# Fitting a nanobody to a helical patch on a Camelina protein

A helical lysine on this target sits among a cluster of aspartates from the starting nanobody. The target is the pentatricopeptide repeat-containing protein At1g02370, mitochondrial-like isoform X1, from Camelina sativa, and the sequence here may be just one domain of it. Every structure and binding outcome below is computed rather than measured.

Target sequence: MGETLDFIIREKEKKGVSITQSQADLVSAAEQLDKEGKHEYALEIFQWMDKKKMSFSPSQLAVFLNIIAKTRGLDAAEAYFKKIDPNIDRMDTRSKNWPAYVTLLLLKRESKKNLAKASCWSPSQ

Starting nanobody (VHH): QVQLQESGGGLVQAGDSLRLSCAASGRTSSLSAMGWFRQAPGKEREFVAGIRLSGGSTHYADFVKGRFTISRDNVKNTVYLQMNSLKPEDTAVYYCAAAILSIDIDDEEDYDYWGQGTQVTVSS

Here is the predicted structure of the unmutated complex.
Amino acid sequence: MGETLDFIIREKEKKGVSITQSQADLVSAAEQLDKEGKHEYALEIFQWMDKKKMSFSPSQLAVFLNIIAKTRGLDAAEAYFKKIDPNIDRMDTRSKNWPAYVTLLLLKRESKKNLAKASCWSPSQ
Amino acid sequence: QVQLQESGGGLVQAGDSLRLSCAASGRTSSLSAMGWFRQAPGKEREFVAGIRLSGGSTHYADFVKGRFTISRDNVKNTVYLQMNSLKPEDTAVYYCAAAILSIDIDDEEDYDYWGQGTQVTVSS
Repeated sequence: MGETLDFIIREKEKKGVSITQSQADLVSAAEQLDKEGKHEYALEIFQWMDKKKMSFSPSQLAVFLNIIAKTRGLDAAEAYFKKIDPNIDRMDTRSKNWPAYVTLLLLKRESKKNLAKASCWSPSQ
Repeated sequence: QVQLQESGGGLVQAGDSLRLSCAASGRTSSLSAMGWFRQAPGKEREFVAGIRLSGGSTHYADFVKGRFTISRDNVKNTVYLQMNSLKPEDTAVYYCAAAILSIDIDDEEDYDYWGQGTQVTVSS
């Protein structure tokens, strides 16, 4: 996949498409793949963009975190966010990555809700 | 926050074997890959071997030529490098590394956490 993406980006650059627009196109493709249940392919697109040092907007980071959580689990998503924004303990509504942080918090709450449901169902002894 | 601790390095003779260990602690469930790199005096750090923690697939640098084997113990969160038929050119500091997300298992830039290194010296 990476070789194909390298080619696509190079062709877009030759046509004068901005890196910001090319990045937005790739995020849209990953979101479409995710909607189709192809979560691993969506992850590969984001990982490739990250490898190429593309900077994600707060909304794009939120999409990426959701895909990481679906594919590699919540611990991986949180670890990645801390790598991108080491000041997570000082996060507030004015922070650049606040929308992505809220996404992470919602994923954590849903995970706890699912564990609570499983406990109620399983250990009725 | 993952901490890596290497052990098993030392001085050996050419033809000998050594087994390096790397114990991971902390949020190890956040990791997707672990690997070994080495740096000889005056040289750039280079990839030796890596393992993807999902599925367990392994990868080796060309110079390994079947002499080294990477493996893991999921219960102990430990990765091993079995080094057989050691040569003087294998003399280096060996580093354990771990990645949250890794596309290219042989690219050190994909690794987020690093151990302190363990010295391996192979005398002729």

Numbering is sequential along each chain, with no antibody scheme applied.

That lysine is target K51, and it forms salt bridges with D104, D107 and D110 in the binder's CDR3 loop. Binder I100, L101 and I103 from the same loop pack against the target's helices, while D112 pairs with target K83. The binder's CDR1 lies by target D75 and E78. Each round makes its swaps on the running best, which begins as this starting design.

## Round 1: S29R and D107P

S29R with D107P is expected to weaken the complex greatly. Binder S29 hydrogen-bonds to target D75, and D107 pairs with target K51. The variant has no reliable pose, so its new contacts are unknown. Arginine could in principle suit D75, but it is much bulkier than serine, while proline removes a charge and restricts the CDR3 backbone. Either could be responsible.

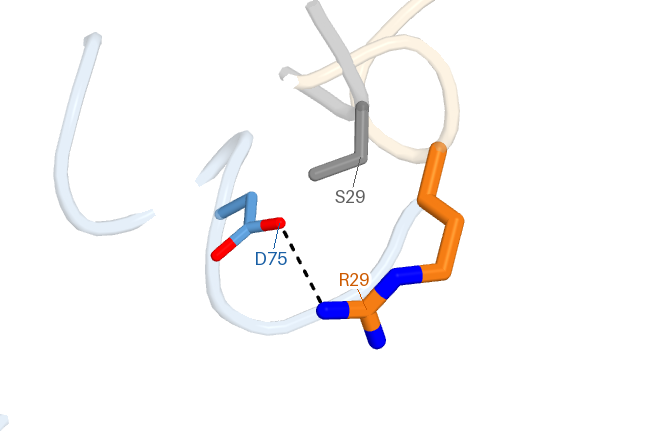
S29R beside target D75, with the old side chain in gray, the new one in orange and target residues in blue. Here and below, any dashes link polar atoms that lie close in one sampled model; only those that persist from model to model count as bonds in the text.

## Round 2: L101V and D112Y

The complex bearing L101V and D112Y is likely far looser than with the running best. Binder L101 nestles against target F64, I68 and Y80, and D112 pairs with K83. Valine has less reach, and tyrosine cannot form a salt bridge. Both are plausible costs, but the model cannot place this variant with confidence.

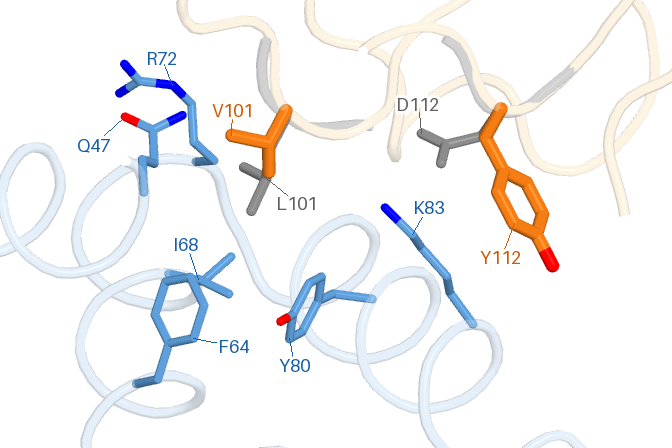
L101V and D112Y laid onto the earlier design's pose, with target F64, I68, Y80 and K83 among the residues drawn.

## Round 3: S30D and S102R

With S30D and S102R present, the binder's predicted hold loosens sharply. Binder S30 rests against target D75, so an aspartate there could put like charges together. S102, in CDR3, only grazes target Q47, and arginine would need much more room. No dependable pose emerges to tell these possibilities apart.

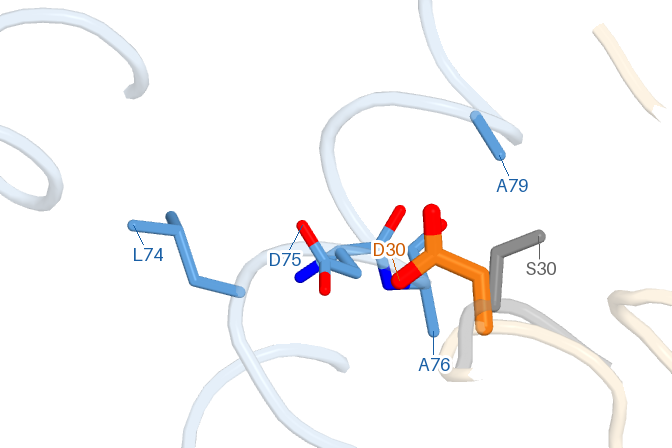
S30D laid onto the earlier design's pose, near target L74, D75, A76 and A79.

## Round 4: L101Q and D107N

Given L101Q and D107N, the variant is expected to fall far short of the running best. Glutamine brings a polar amide to the spot where leucine meets target F64, I68 and Y80. Asparagine keeps the shape of binder D107 but drops the charge that attracts target K51. Either mismatch could explain why no clear binding mode appears.

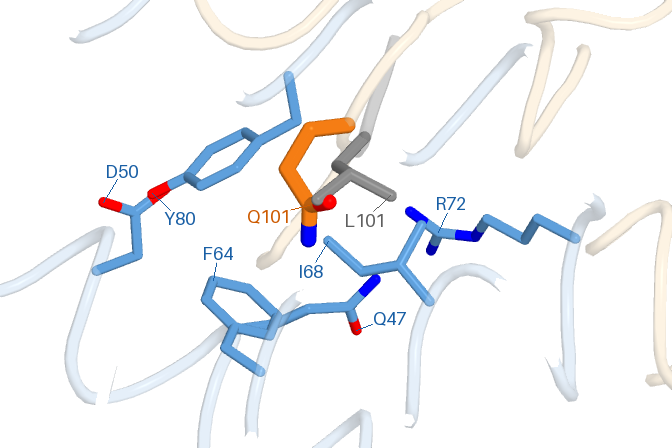
L101Q with target Q47, D50, F64, I68, R72 and Y80.

## Round 5: D110Y

Modeling suggests that D110Y costs the binder much of its affinity. This swap stands alone, so the effect belongs to position 110. A bulky, neutral ring replaces the aspartate paired with target K51, and the pose becomes uncertain. My inference is that the neighboring acids cannot cover for this one, though crowding may contribute too.

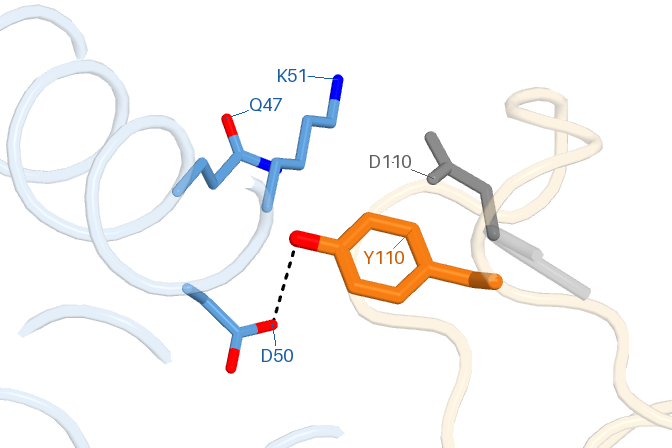
D110Y beside target Q47, D50 and K51.

## Round 6: S102Y and D110L

S102Y with D110L is expected to leave a much weaker complex. Leucine again removes the binder's charge at 110 opposite target K51, while tyrosine adds bulk where serine skims target Q47. There is no trustworthy pose to inspect. The result agrees with round 5, but it cannot tell us whether Y102 would be tolerated alone.

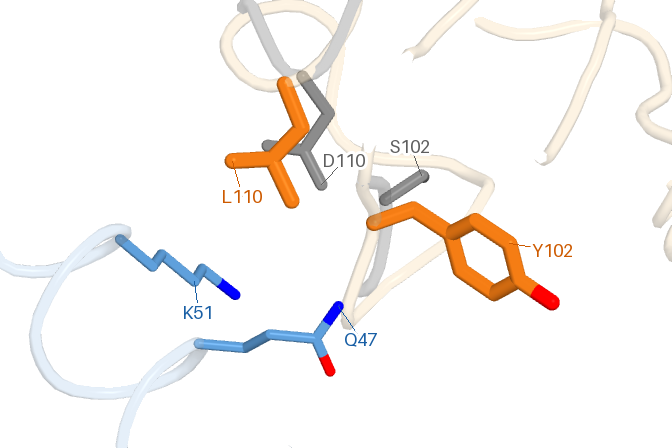
S102Y and D110L near target Q47 and K51.

## Round 7: D112E

With D112E, the complex is likely far looser than with the running best. Binder D112 both packs against target K83 and forms a salt bridge with it. Glutamate keeps the charge and adds just one methylene, yet the model no longer settles on a pose. The contacts don't explain so large a drop, although the acid's exact reach or its effect on loop shape may matter.

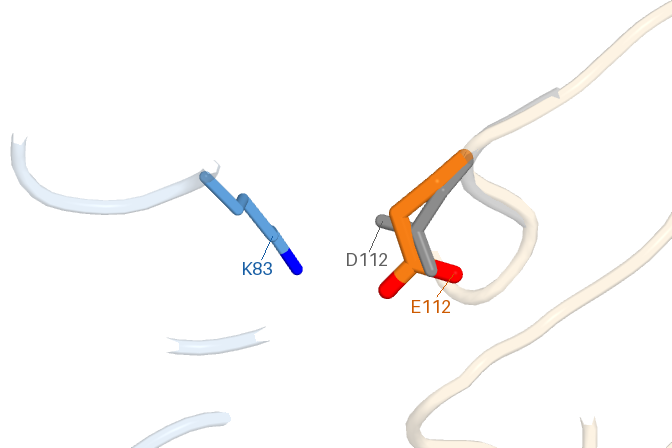
D112E laid onto the earlier design's pose, beside target K83.

## Round 8: R27K and S102V

Once R27K and S102V are in, the binder's hold is predicted to tighten. Binder R27 forms salt bridges with target D75 and E78 but also sits near the positive K82. K27 keeps only the E78 bridge and no longer has that close like-charge neighbor. V102 turns a glancing contact with target Q47 into a backbone hydrogen bond. Elsewhere, binder E109 loses its bridge to target K53.

Valine's side chain cannot make that hydrogen bond, but its branched shape may steady the backbone that does. Reduced repulsion at 27 could also help, so neither swap gets sole credit. Both carry forward into the new running best.

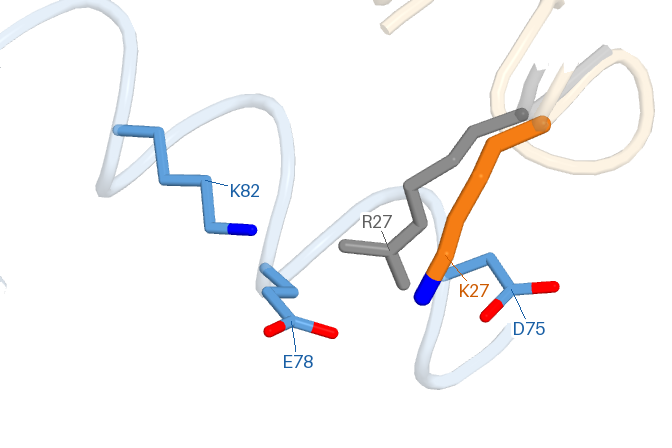
R27K with target D75, E78 and K82.

## Round 9: I103N and D107Y

Given I103N and D107Y, the variant is expected to bind far less well than the running best. Binder I103 lies against target Q47 and K51, and asparagine offers less nonpolar surface for that job. Tyrosine at 107 gives up a salt bridge to K51. The variant cannot be placed reliably, and since every swap at 107 so far has had a partner, that aspartate's own contribution remains uncertain.

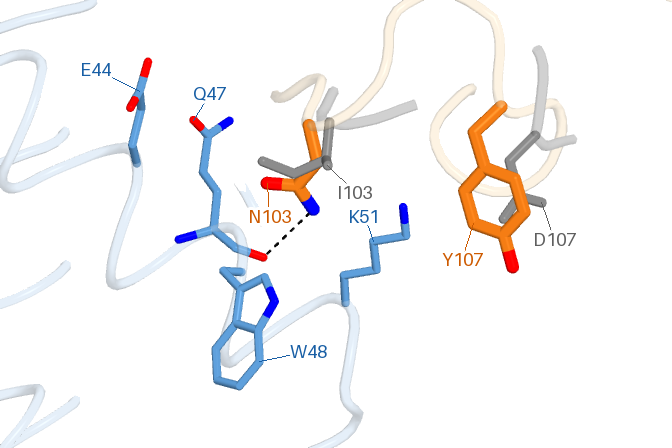
I103N and D107Y near target E44, Q47, W48 and K51.

## Round 10: I100L and D112W

Modeling points to a large loss of affinity upon I100L and D112W. Binder I100 fits against target A76, A79 and Y80, and leucine is equally hydrophobic but branches differently. Tryptophan replaces the acid facing target K83 with a large ring. No convincing pose results. Round 7 shows that 112 is sensitive by itself, so I would not conclude that leucine is ruled out at 100.

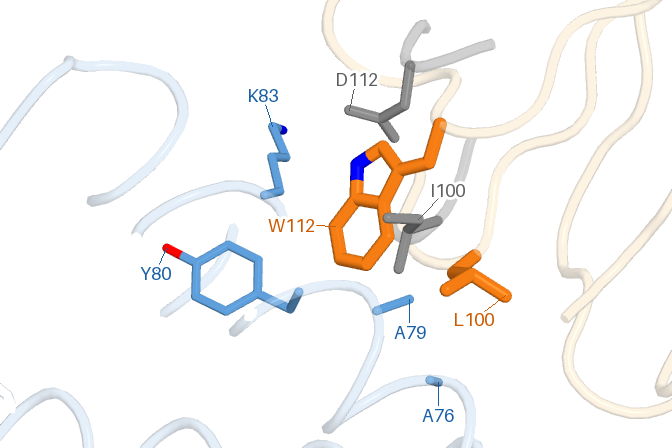
I100L and D112W with target A76, A79, Y80 and K83.

## Round 11: S54R and D110E

S54R with D110E is expected to strengthen the complex. Binder S54, in CDR2, has no lasting contact with the target, whereas R54 reaches the backbone of target T71 and hydrogen-bonds to it, despite coming close to the positive R72. E110 preserves the salt bridge to target K51.

The new CDR2 contact is an appealing explanation, but the longer acid might also meet K51 better. Set beside tyrosine and leucine, glutamate suggests that charge matters more than exact length at 110. Both swaps join the running best.

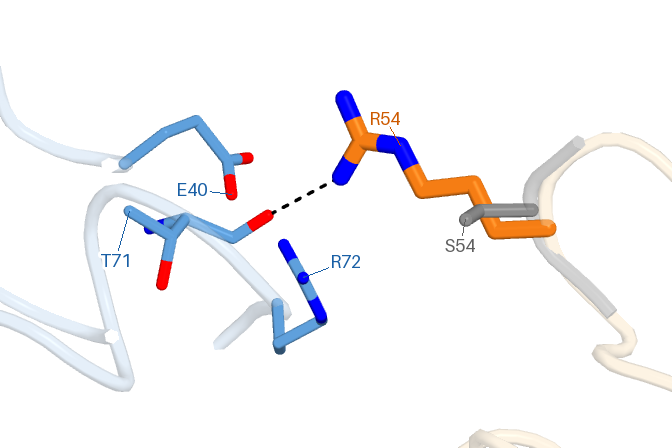
S54R near target E40, T71 and R72.

## Round 12: I100S

The complex carrying I100S is likely much looser than with the running best. Small, polar serine replaces the binder isoleucine that covers target A76, A79 and Y80, and the pose is no longer credible. Alanines leave room for a partner's side chain to lie close to the helix, and serine probably leaves that space unfilled.

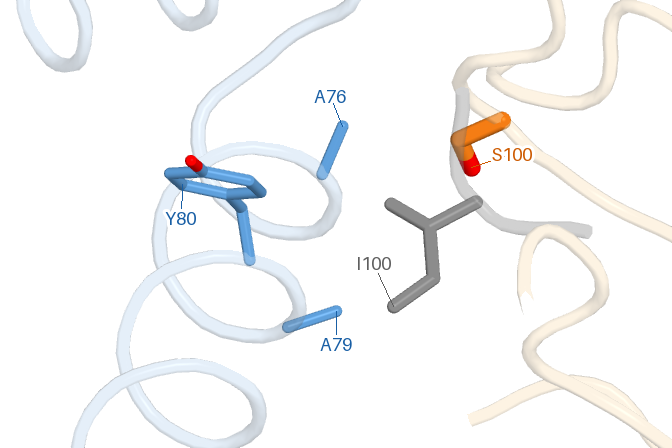
I100S facing target A76, A79 and Y80.

## Round 13: D104S

With D104S present, the binder's hold is predicted to loosen, though less drastically than in the last round. The salt bridge from binder 104 to target K51 becomes a hydrogen bond, and binder E110 now also packs against that lysine. A neutral hydroxyl apparently keeps the contact without matching the attraction of a carboxylate. D104 stays.

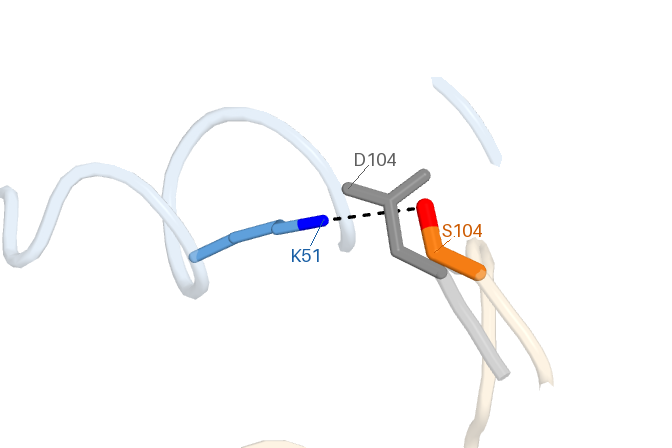
D104S beside target K51.

## Round 14: I103L

Given I103L, the variant is expected to surpass the running best in binding. Binder I103 packs against target Q47, W48 and K51. L103 keeps Q47 and W48 but trades K51 for E44. Leucine branches farther from the backbone, which may let it lie more snugly along this helix. The predicted gain belongs to this single swap, and it carries forward.

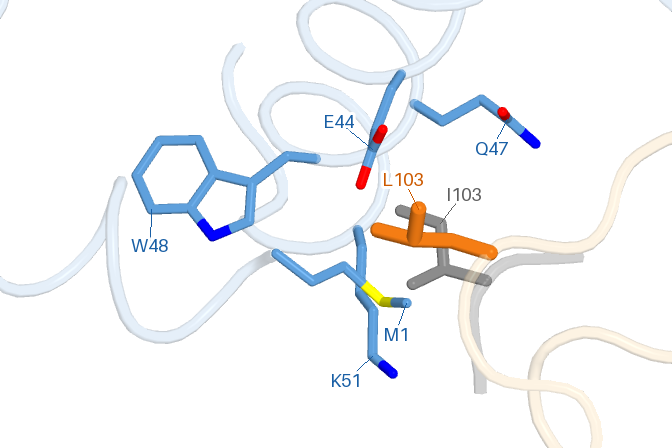
I103L with target M1, E44, Q47, W48 and K51.

## Round 15: I100W and L101H

Modeling suggests that the binder loses a great deal of affinity upon I100W and L101H. Tryptophan may be too large for the space by target A76, A79 and Y80, and histidine brings a polar ring to leucine's place against F64, I68 and Y80. Without a well-defined pose, the two effects cannot be separated.

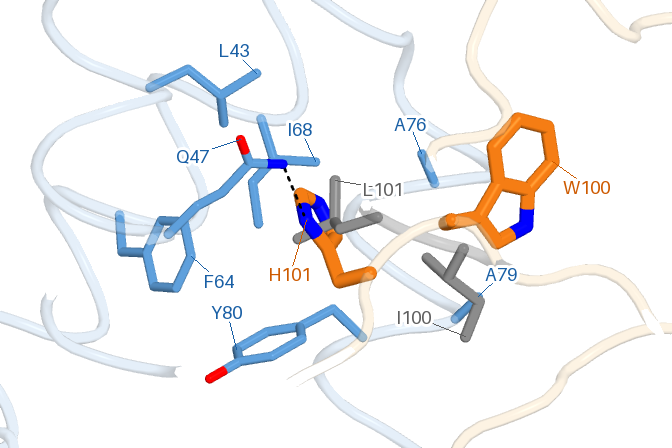
I100W and L101H with target L43, Q47, F64, I68, A76, A79 and Y80.

## What this target wants from a binder

The overall best is the round 14 design, carrying R27K, S54R, S102V, I103L and D110E. It is predicted to bind far better than the start, although its modeled interface is only moderately confident.

Final sequence: QVQLQESGGGLVQAGDSLRLSCAASGKTSSLSAMGWFRQAPGKEREFVAGIRLRGGSTHYADFVKGRFTISRDNVKNTVYLQMNSLKPEDTAVYYCAAAILVLDIDDEEEYDYWGQGTQVTVSS

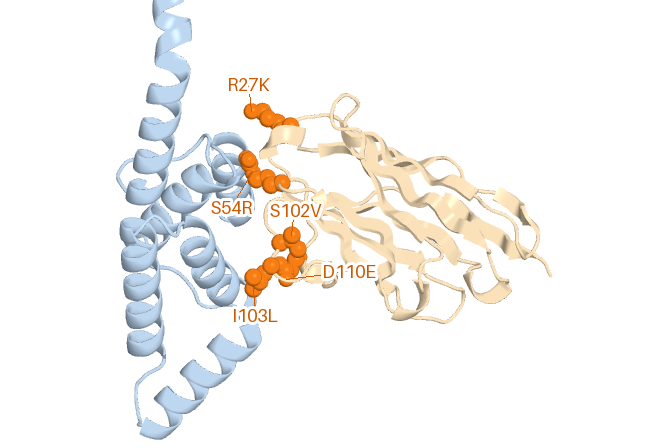
The final complex, with the target in pale blue, the binder in pale orange and side chains that differ from the start as orange spheres.

The predictions favor an aliphatic core in the binder's CDR3: I100 against target A76, A79 and Y80, L101 against F64, I68 and Y80, and L103 against E44, Q47 and W48. Single swaps support isoleucine over serine at 100 and leucine over isoleucine at 103. The case for L101 rests on paired swaps.

Around that core, they favor acids at binder 104, 107 and 110 facing target K51, with the most direct evidence at 104 and 110. Opposite target K83, binder 112 does best as aspartate, and even glutamate fares badly.

At the edges, the favored design keeps small serines at 29 and 30 by target D75, with V102 bonding through its backbone to target Q47 and R54 reaching the backbone of T71. V102 and R54 each arrive with a partner swap, as does K27, which has no steady contact in the final model.

The predictions argue against putting polar side chains in the core, neutralizing the acids around K51, and assuming that a conservative swap is a safe one.